A phenylalanine stood out among the small alanines and serines on one helix of the target, a bacterial SDR family oxidoreductase. The starting minibinder, 72 residues long, laid its own helix against this ring and paired a strand with a neighbouring target strand. All structures here were computed rather than measured, and each effect on binding is a prediction drawn from how a structure model scored the interface.

Target sequence: FALVARKGMTAYAASKAAANAFTKSLGLELAEYGIRCNVVAPGSTDTPMLRAMLGDSSDAGLVAGSLGDYKPGIPLGRVAQPQHIADAVAFLLSDQAAHITMHTLVVDGGATLGV

Starting binder: MKETFVRILLVTRVPEELVEDIAERFKKAIAEGVGYSEDNVEVEMEVYIDDEGNAVLVNPGTRIREPKEKSQ

In silico complex, binder last:
């Protein structure tokens, strides 16, 4: 999300950019000790917080998006589940990601087109 | 007061003694990036200690409170 500006979210975009830059700086600092440092950037995820924001409404609008409001939809056709985010975190912590550091892994079902 | 919640998860495995320093530096970096005081930035860190005594560090979210100037 830090790579994609959103209408009315200047502090949001700036904070995401700072977090990404911090992760690269920290990751570079820790690399000499063999410590990897990465970011998971989730999209809309089925959590109590999201359900509270939706109230009684379905998540169909989040999946479909809105061009008028500059809100991208979700190409995979569903809101992420917490397990999808947890799986990405577990992967980045595992030895299968041994050569991955300072990376931002976007887990949003394609909503930002990978950026 | 306008409040922004940013969900971007910092994921790393570090010696436990580094956790507080990393959290403080992360908070400072966010504050500098948005141009606000550190008092306007609240950083949460979840810490899980693995079998080897290393801390798996995950930031589940950051709250940023924008100072507002009231129009008169």
């Amino acid at each position: 999300f830090a790579l994609v500006a959103r209408k009315g979210m200047t502090a949001y975009a700036a904070s995401k950019a700072a977090a990404n830059a911090f992760t690269k700086s920290l990751g570079l600092e820790l690399a000499e000790y063999g410590i990897r440092c990465n970011v998971v950037a989730p999209g809309s995820t089925d959590t109590p917080m999201l359900r509270a924001m939706l109230g009684d409404s379905s998540d169909a609008g989040l999946v479909a998006g809105s061009l008028g409001d500059y809100k991208p939809g979700i190409p995979l056709g569903r809101v992420a589940q917490p397990q999808h985010i947890a799986d990405a975190v577990a992967f980045l912590l595992s030895d299968q990601a041994a050569h991955i550091t300072m990376h931002t892994l976007v887990v949003d079902g394609g909503a930002t087109l990978g950026v | 007061m306008k409040e922004t919640f940013v969900r971007i998860l910092l994921v790393t495995r570090v010696p436990e003694e580094l956790v507080e320093d990393i959290a403080e530096r992360f908070k400072k970096a966010i504050a500098e990036g948005v141009g606000y005081s550190e008092d306007n930035v609240e950083v949460e860190m979840e810490v899980y200690i693995d079998d080897e005594g290393n801390a798996v560090l995950v930031n589940p979210g950051t709250r940023i409170r924008e100072p507002k100037e009231k129009s008169q």

Each design was made by editing the best binder so far, called the parent, and was compared with it.

## Design 1

Phe5Tyr and Leu9Pro changed two of the binder's strand residues. Phe5 had touched target Met49, while Leu9 had rested on target Val40 and Pro42, with a backbone hydrogen bond to Val40. The design was level with the parent by the score. Tyr5 only grazed target Tyr12, and Pro9 kept just the backbone bond, suggesting that the original side-chain contacts were dispensable.

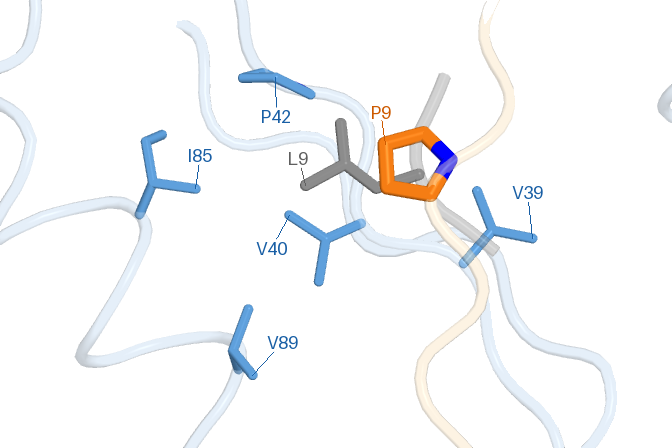
Leu9Pro is shown near target Val40 and Pro42, with the old side chain gray, the new one orange and target residues blue. The close-ups each come from a single predicted structure, whose polar contacts are dashed; the description keeps to bonds found in a majority of the models.

## Design 2

Phe26Trp and Val34Ile enlarged helix residues that had met target Ala19 and Phe22, and target Ala14 and Ser15, respectively. The score barely moved. Trp26 kept both partners and Ile34 only Ala14, so the added bulk apparently found little new surface.

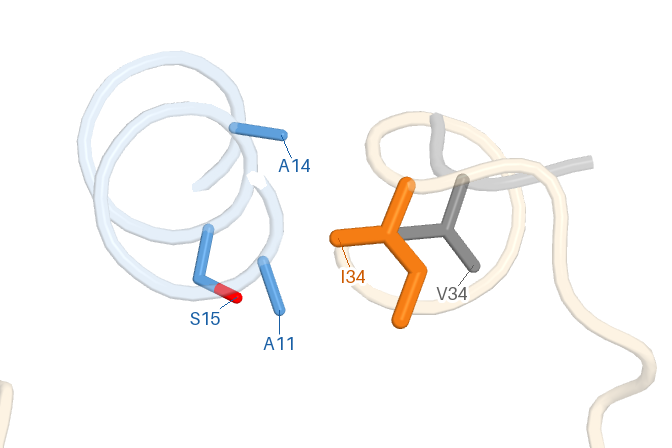
Val34Ile is shown beside target Ala11, Ala14 and Ser15.

## Design 3

Leu10Met replaced a strand residue that had leaned on target Thr23. The result was comparable to the parent. Met10 reached target Phe22 and Cys37 instead, probably an even exchange between two hydrophobic side chains of similar size.

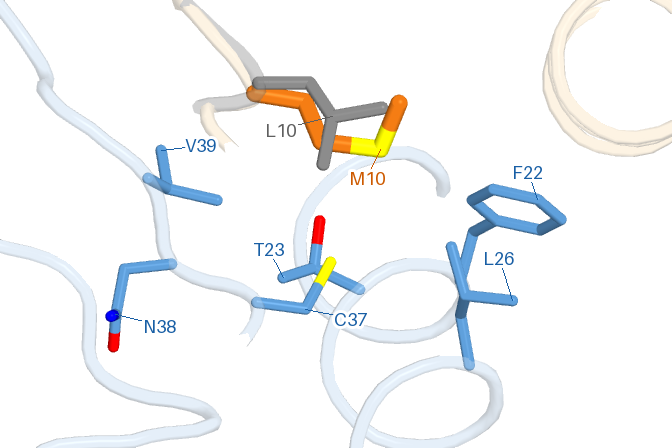
Leu10Met is shown among target Phe22, Thr23 and Cys37.

## Design 4

Leu9Val shortened the side chain over target Val40 and Pro42. Thr12Asn changed a strand residue that had touched target Cys37 and hydrogen-bonded to the backbone of target Arg36. The score did not separate design from parent. Val9 kept its contacts and Asn12 lost the hydrogen bond, which therefore seemed to contribute little.

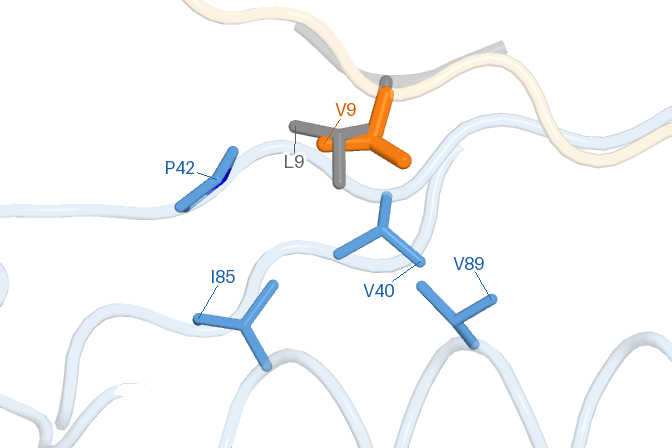
Leu9Val is shown near target Val40, Pro42 and Ile85.

## Design 5

Val11Tyr and Ala29Tyr introduced two large rings. Strand residue Val11 had sat against target Val89 and Leu93, its backbone bonded to target Asn38, and helix residue Ala29 had faced target Phe22. By the score, this design was far inferior. No reliable binding arrangement was predicted. Either tyrosine may have overfilled a space suited to a small residue.

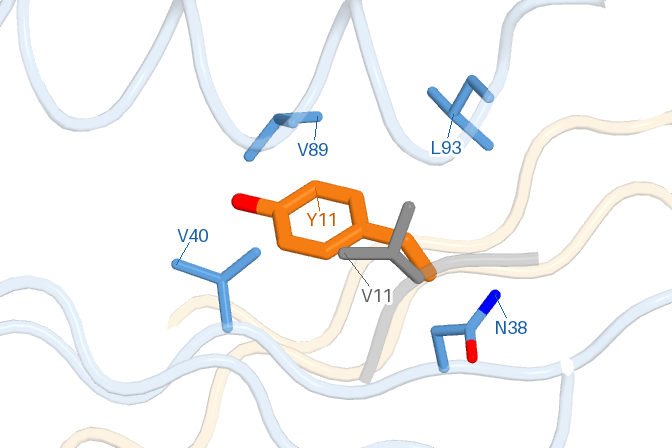
Val11Tyr is shown with target Asn38, Val89 and Leu93.

## Design 6

Arg7Pro and Lys70Ala removed two positive charges. Loop residue Arg7 had touched target Pro42 and hydrogen-bonded to target Thr45, whereas Lys70 had no stable partner. The design tied with the parent, or nearly so. Pro7 settled on target Tyr12 and Ala70 stayed free. Proline stacks well on aromatic rings, which may have offset the lost hydrogen bond.

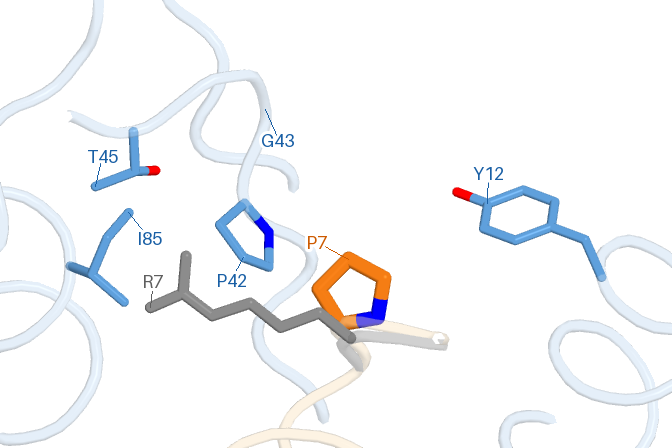
Arg7Pro is shown among target Tyr12, Pro42 and Thr45.

## Design 7

Ile30His and Val34Asn made two helix positions polar. Ile30 had covered target Ser15, Ala18 and Ala19, and Val34 had met target Ala14 and Ser15. The score was essentially unchanged. Both new residues hydrogen-bonded to Ser15, perhaps compensating for the lost alanine contacts.

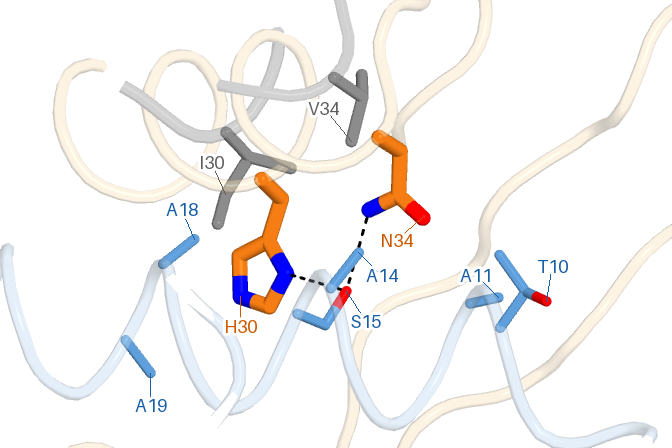
Ile30His and Val34Asn are shown along target Ala14, Ser15, Ala18 and Ala19.

## Design 8

Val11Ile added one carbon to the residue facing target Val89 and Leu93. This design scored on a par with the parent. Ile11 kept both contacts and the backbone bond to target Asn38, so the site seemed to tolerate a little more bulk without rewarding it.

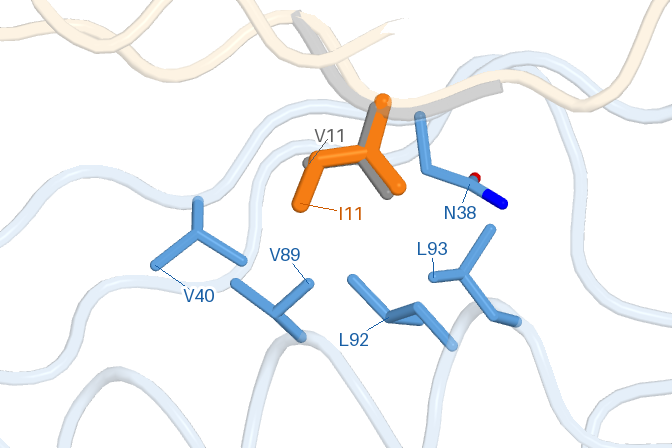
Val11Ile is shown beside target Asn38, Val89 and Leu93.

## Design 9

Lys2Gln and Gly33Ala altered peripheral residues: Lys2 had brushed target Gly8, and helix residue Gly33 had skimmed target Ala14 and Ala18. The design was neither superior nor inferior. Gln2 found no lasting partner. Ala33 pressed against both alanines, but binder Ile30 and Val34 lost contacts, possibly cancelling any gain.

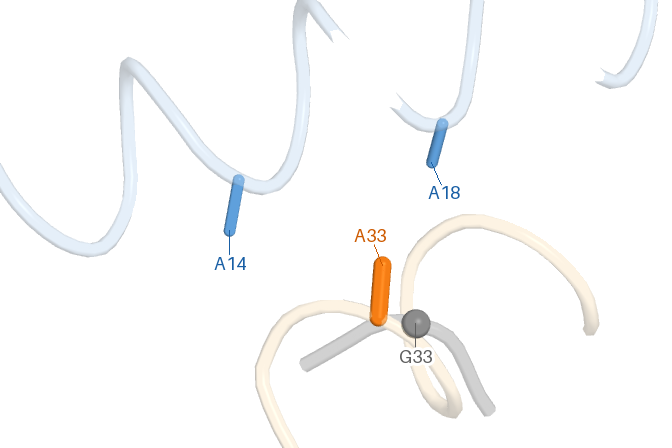
Gly33Ala is shown opposite target Ala14 and Ala18.

## Design 10

Thr4Tyr, Leu10Asp and Arg25Leu came together. Thr4 had touched target Tyr12, and Leu10 target Thr23. Helix residue Arg25 had lain against target Phe22 and formed a salt bridge with target Glu29. The score placed this design far below the parent, and the model could not dock it confidently. Burying an aspartate and breaking the salt bridge were both plausible costs, though no edit was isolated.

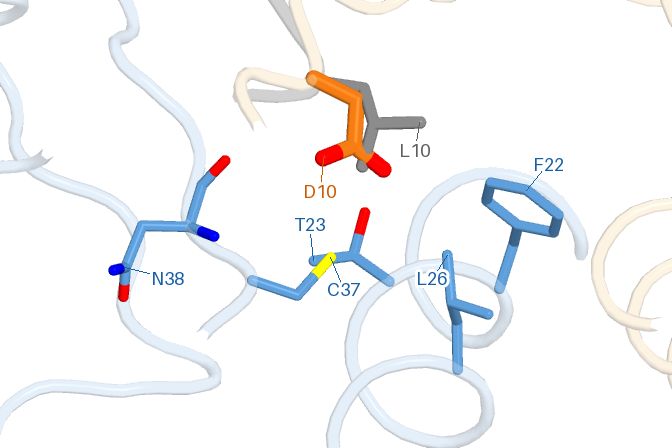
Leu10Asp is shown among target Phe22, Thr23, Leu26 and Cys37.

## Design 11

Leu10Tyr put a ring where leucine had met target Thr23, and Arg25Ala trimmed the residue that had engaged target Phe22 and Glu29. The design proved inferior by the score. Tyr10 spread across target Phe22, Thr23, Leu26, Cys37 and Val39, while Ala25 kept only Phe22. Crowding or the missing salt bridge may have outweighed the broader contact.

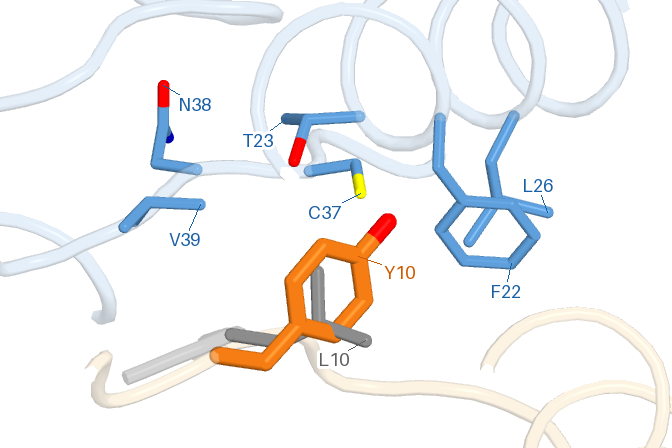
Leu10Tyr is shown with target Phe22, Thr23, Leu26, Cys37 and Val39.

## Design 12

Val56Asp placed a charge on a later binder strand, where valine had touched target Leu93. This design was superior by the score and became the parent. Asp56 still touched Leu93. Binder Ile8 gained target Tyr12 and Ala41, while binder Thr4 left Tyr12. A carboxylate is an unlikely partner for leucine, and the contacts did not clearly explain the improvement.

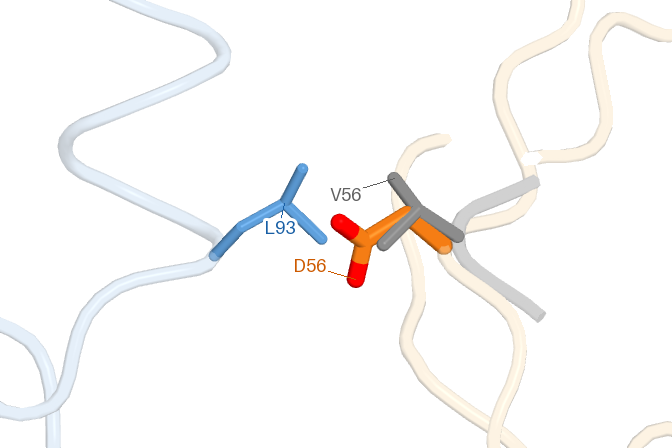
Val56Asp is shown next to target Leu93.

## Design 13

Phe5Lys, Val11Ile and Ala29Met changed residues that had touched, in turn, target Met49, Val89 and Leu93, and Phe22. The combination came out inferior to the parent. All three kept those partners, with Ile11 adding target Asn38, Val40 and Leu92, and Met29 adding target Ala21. However, binder Val6, Ile22 and Asp56 each lost a contact. Since Val11Ile alone had been neutral, the other edits were likelier causes.

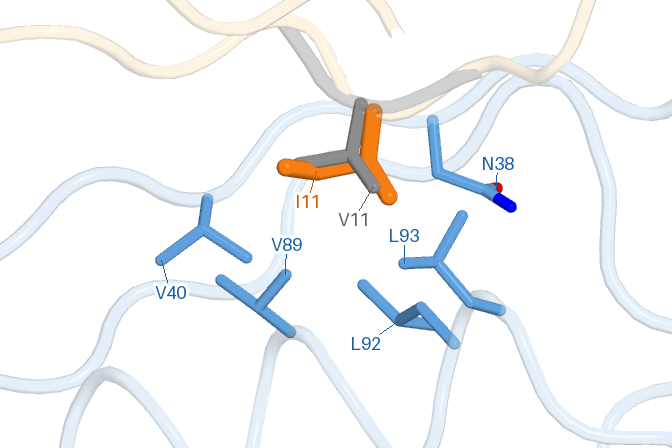
Val11Ile is shown among target Val40, Val89, Leu92 and Leu93.

## Design 14

Leu9Lys lengthened the side chain over target Val40 and Pro42, and Phe26Tyr added a hydroxyl to the ring against target Ala19 and Phe22. The score rated the pair superior, and both edits were carried forward. The old contacts survived, and Lys9 also reached target Ile85. Binder Arg7 gained a hydrogen bond to the backbone of target Gly43, and binder Val58 met target Val89. Lysine can pack with its carbon chain while exposing its charge, which may have helped, but the credit could not be divided.

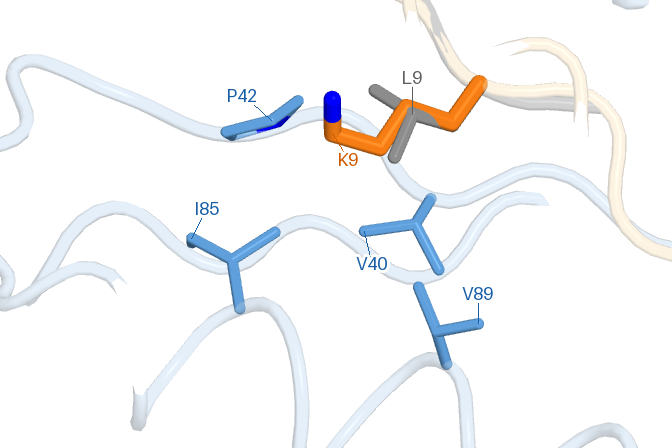
Leu9Lys is shown near target Val40, Pro42 and Ile85.

## Design 15

Ile30Pro changed the helix residue on target Ala18 and Ala19, and Val58Leu enlarged the strand residue on target Val89. The outcome was far inferior by the score, with no dependable placement of the binder. Proline lacks the backbone NH that a helix needs and probably distorted it, although Leu58 may have contributed.

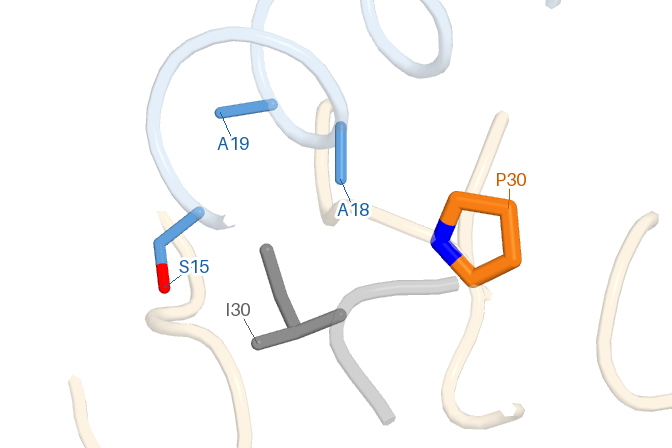
Ile30Pro, laid onto the parent's pose, is shown by target Ser15, Ala18 and Ala19.

## Design 16

Arg7Pro, Thr12Ile and Asn59Ile replaced three polar residues. Arg7 had engaged target Pro42, Gly43 and Thr45, Thr12 had met target Arg36 and Cys37, and Asn59 had no persistent contact. Superior by the score, this design became the parent. Pro7 sat between target Tyr12 and Pro42, Ile12 nestled against target Leu26, Ile35 and Cys37, and Ile59 remained unengaged. Binder Val14 also reached Ile35. Because Arg7Pro had made no difference in an earlier combination, covering the hydrophobic patch around Ile35 was the likeliest benefit, though it was not tested alone.

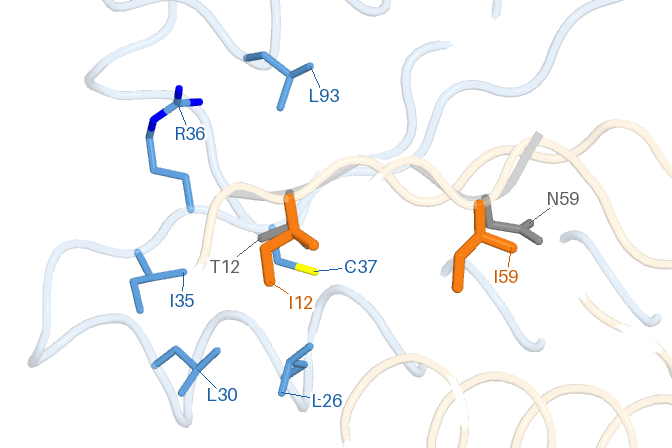
Thr12Ile and Asn59Ile are shown with target Leu26, Ile35, Cys37 and Leu93.

## Design 17

Val6Ile, Ile22Tyr and Glu66Asp were combined. Strand residue Val6 had touched target Ala11, Tyr12 and Ser15, helix residue Ile22 had met target Leu26, and Glu66 had grazed Ala11. The design scored as far inferior. Ile6 kept its partners, Asp66 had none, and Tyr22 added target Leu30. Binder Val14 lost target Ile35, and binder Ile30 lost Ser15, hinting that the tyrosine had displaced its neighbours.

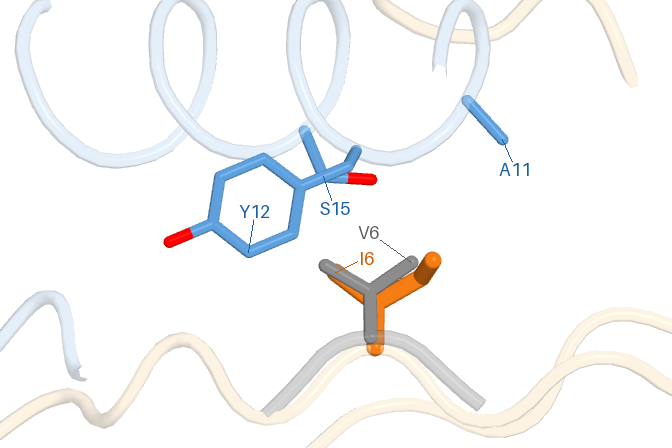
Val6Ile is shown beside target Ala11, Tyr12 and Ser15.

## Design 18

Val11Ile, Ile22Tyr and Arg25Glu altered the residues facing target Val89 and Leu93, Leu26, and Phe22 and Glu29, respectively. Against the parent, the result was far inferior. Ile11 added target Val40, Tyr22 again reached target Leu30, and binder Val14 again lost target Ile35. Glu25 kept Phe22 but replaced the salt bridge with a like charge near Glu29. Both repulsion and the bulky tyrosine were plausible causes.

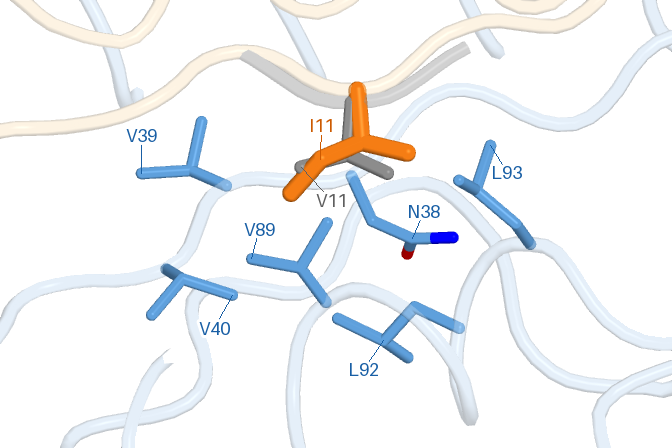
Val11Ile is shown with target Val40, Val89 and Leu93.

## The resulting binder

Design 16 was the best overall, far superior to the start by the score and with a confidently predicted interface. It carried Arg7Pro, Leu9Lys, Thr12Ile, Phe26Tyr, Val56Asp and Asn59Ile.

Final binder: MKETFVPIKLVIRVPEELVEDIAERYKKAIAEGVGYSEDNVEVEMEVYIDDEGNADLVIPGTRIREPKEKSQ

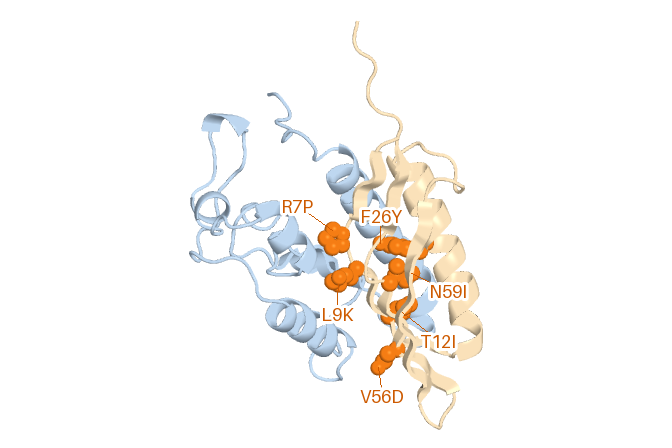
The final complex is shown with the target pale blue, the binder pale orange and the changed side chains as orange spheres.

The predictions favored a binder strand anchored by backbone bonds from positions 9 and 11 to target Val40 and Asn38. Along it, they favored lysine at 9 reaching target Ile85, a medium hydrophobic residue at 10, valine at 11 against target Val89 and Leu93, and isoleucine at 12 on target Leu26, Ile35 and Cys37. Nearby, binder Val6, Pro7 and Ile8 gathered around target Tyr12. Aspartate at binder position 56 was the only gain traced to a single edit.

On the binder helix, the predictions favored surrounding target Phe22 with an aromatic ring at 26, alanine at 29 and arginine at 25, which also paired with target Glu29. Positions 30 and 34 accepted either hydrophobic residues or polar partners for target Ser15.

The edits to avoid were those found only in inferior designs, chiefly removal of binder Arg25, tyrosine at 10, 11 or 22, aspartate at 10, bulk at 29 and proline at 30. Each came with other edits, so its individual cost to predicted binding remained uncertain.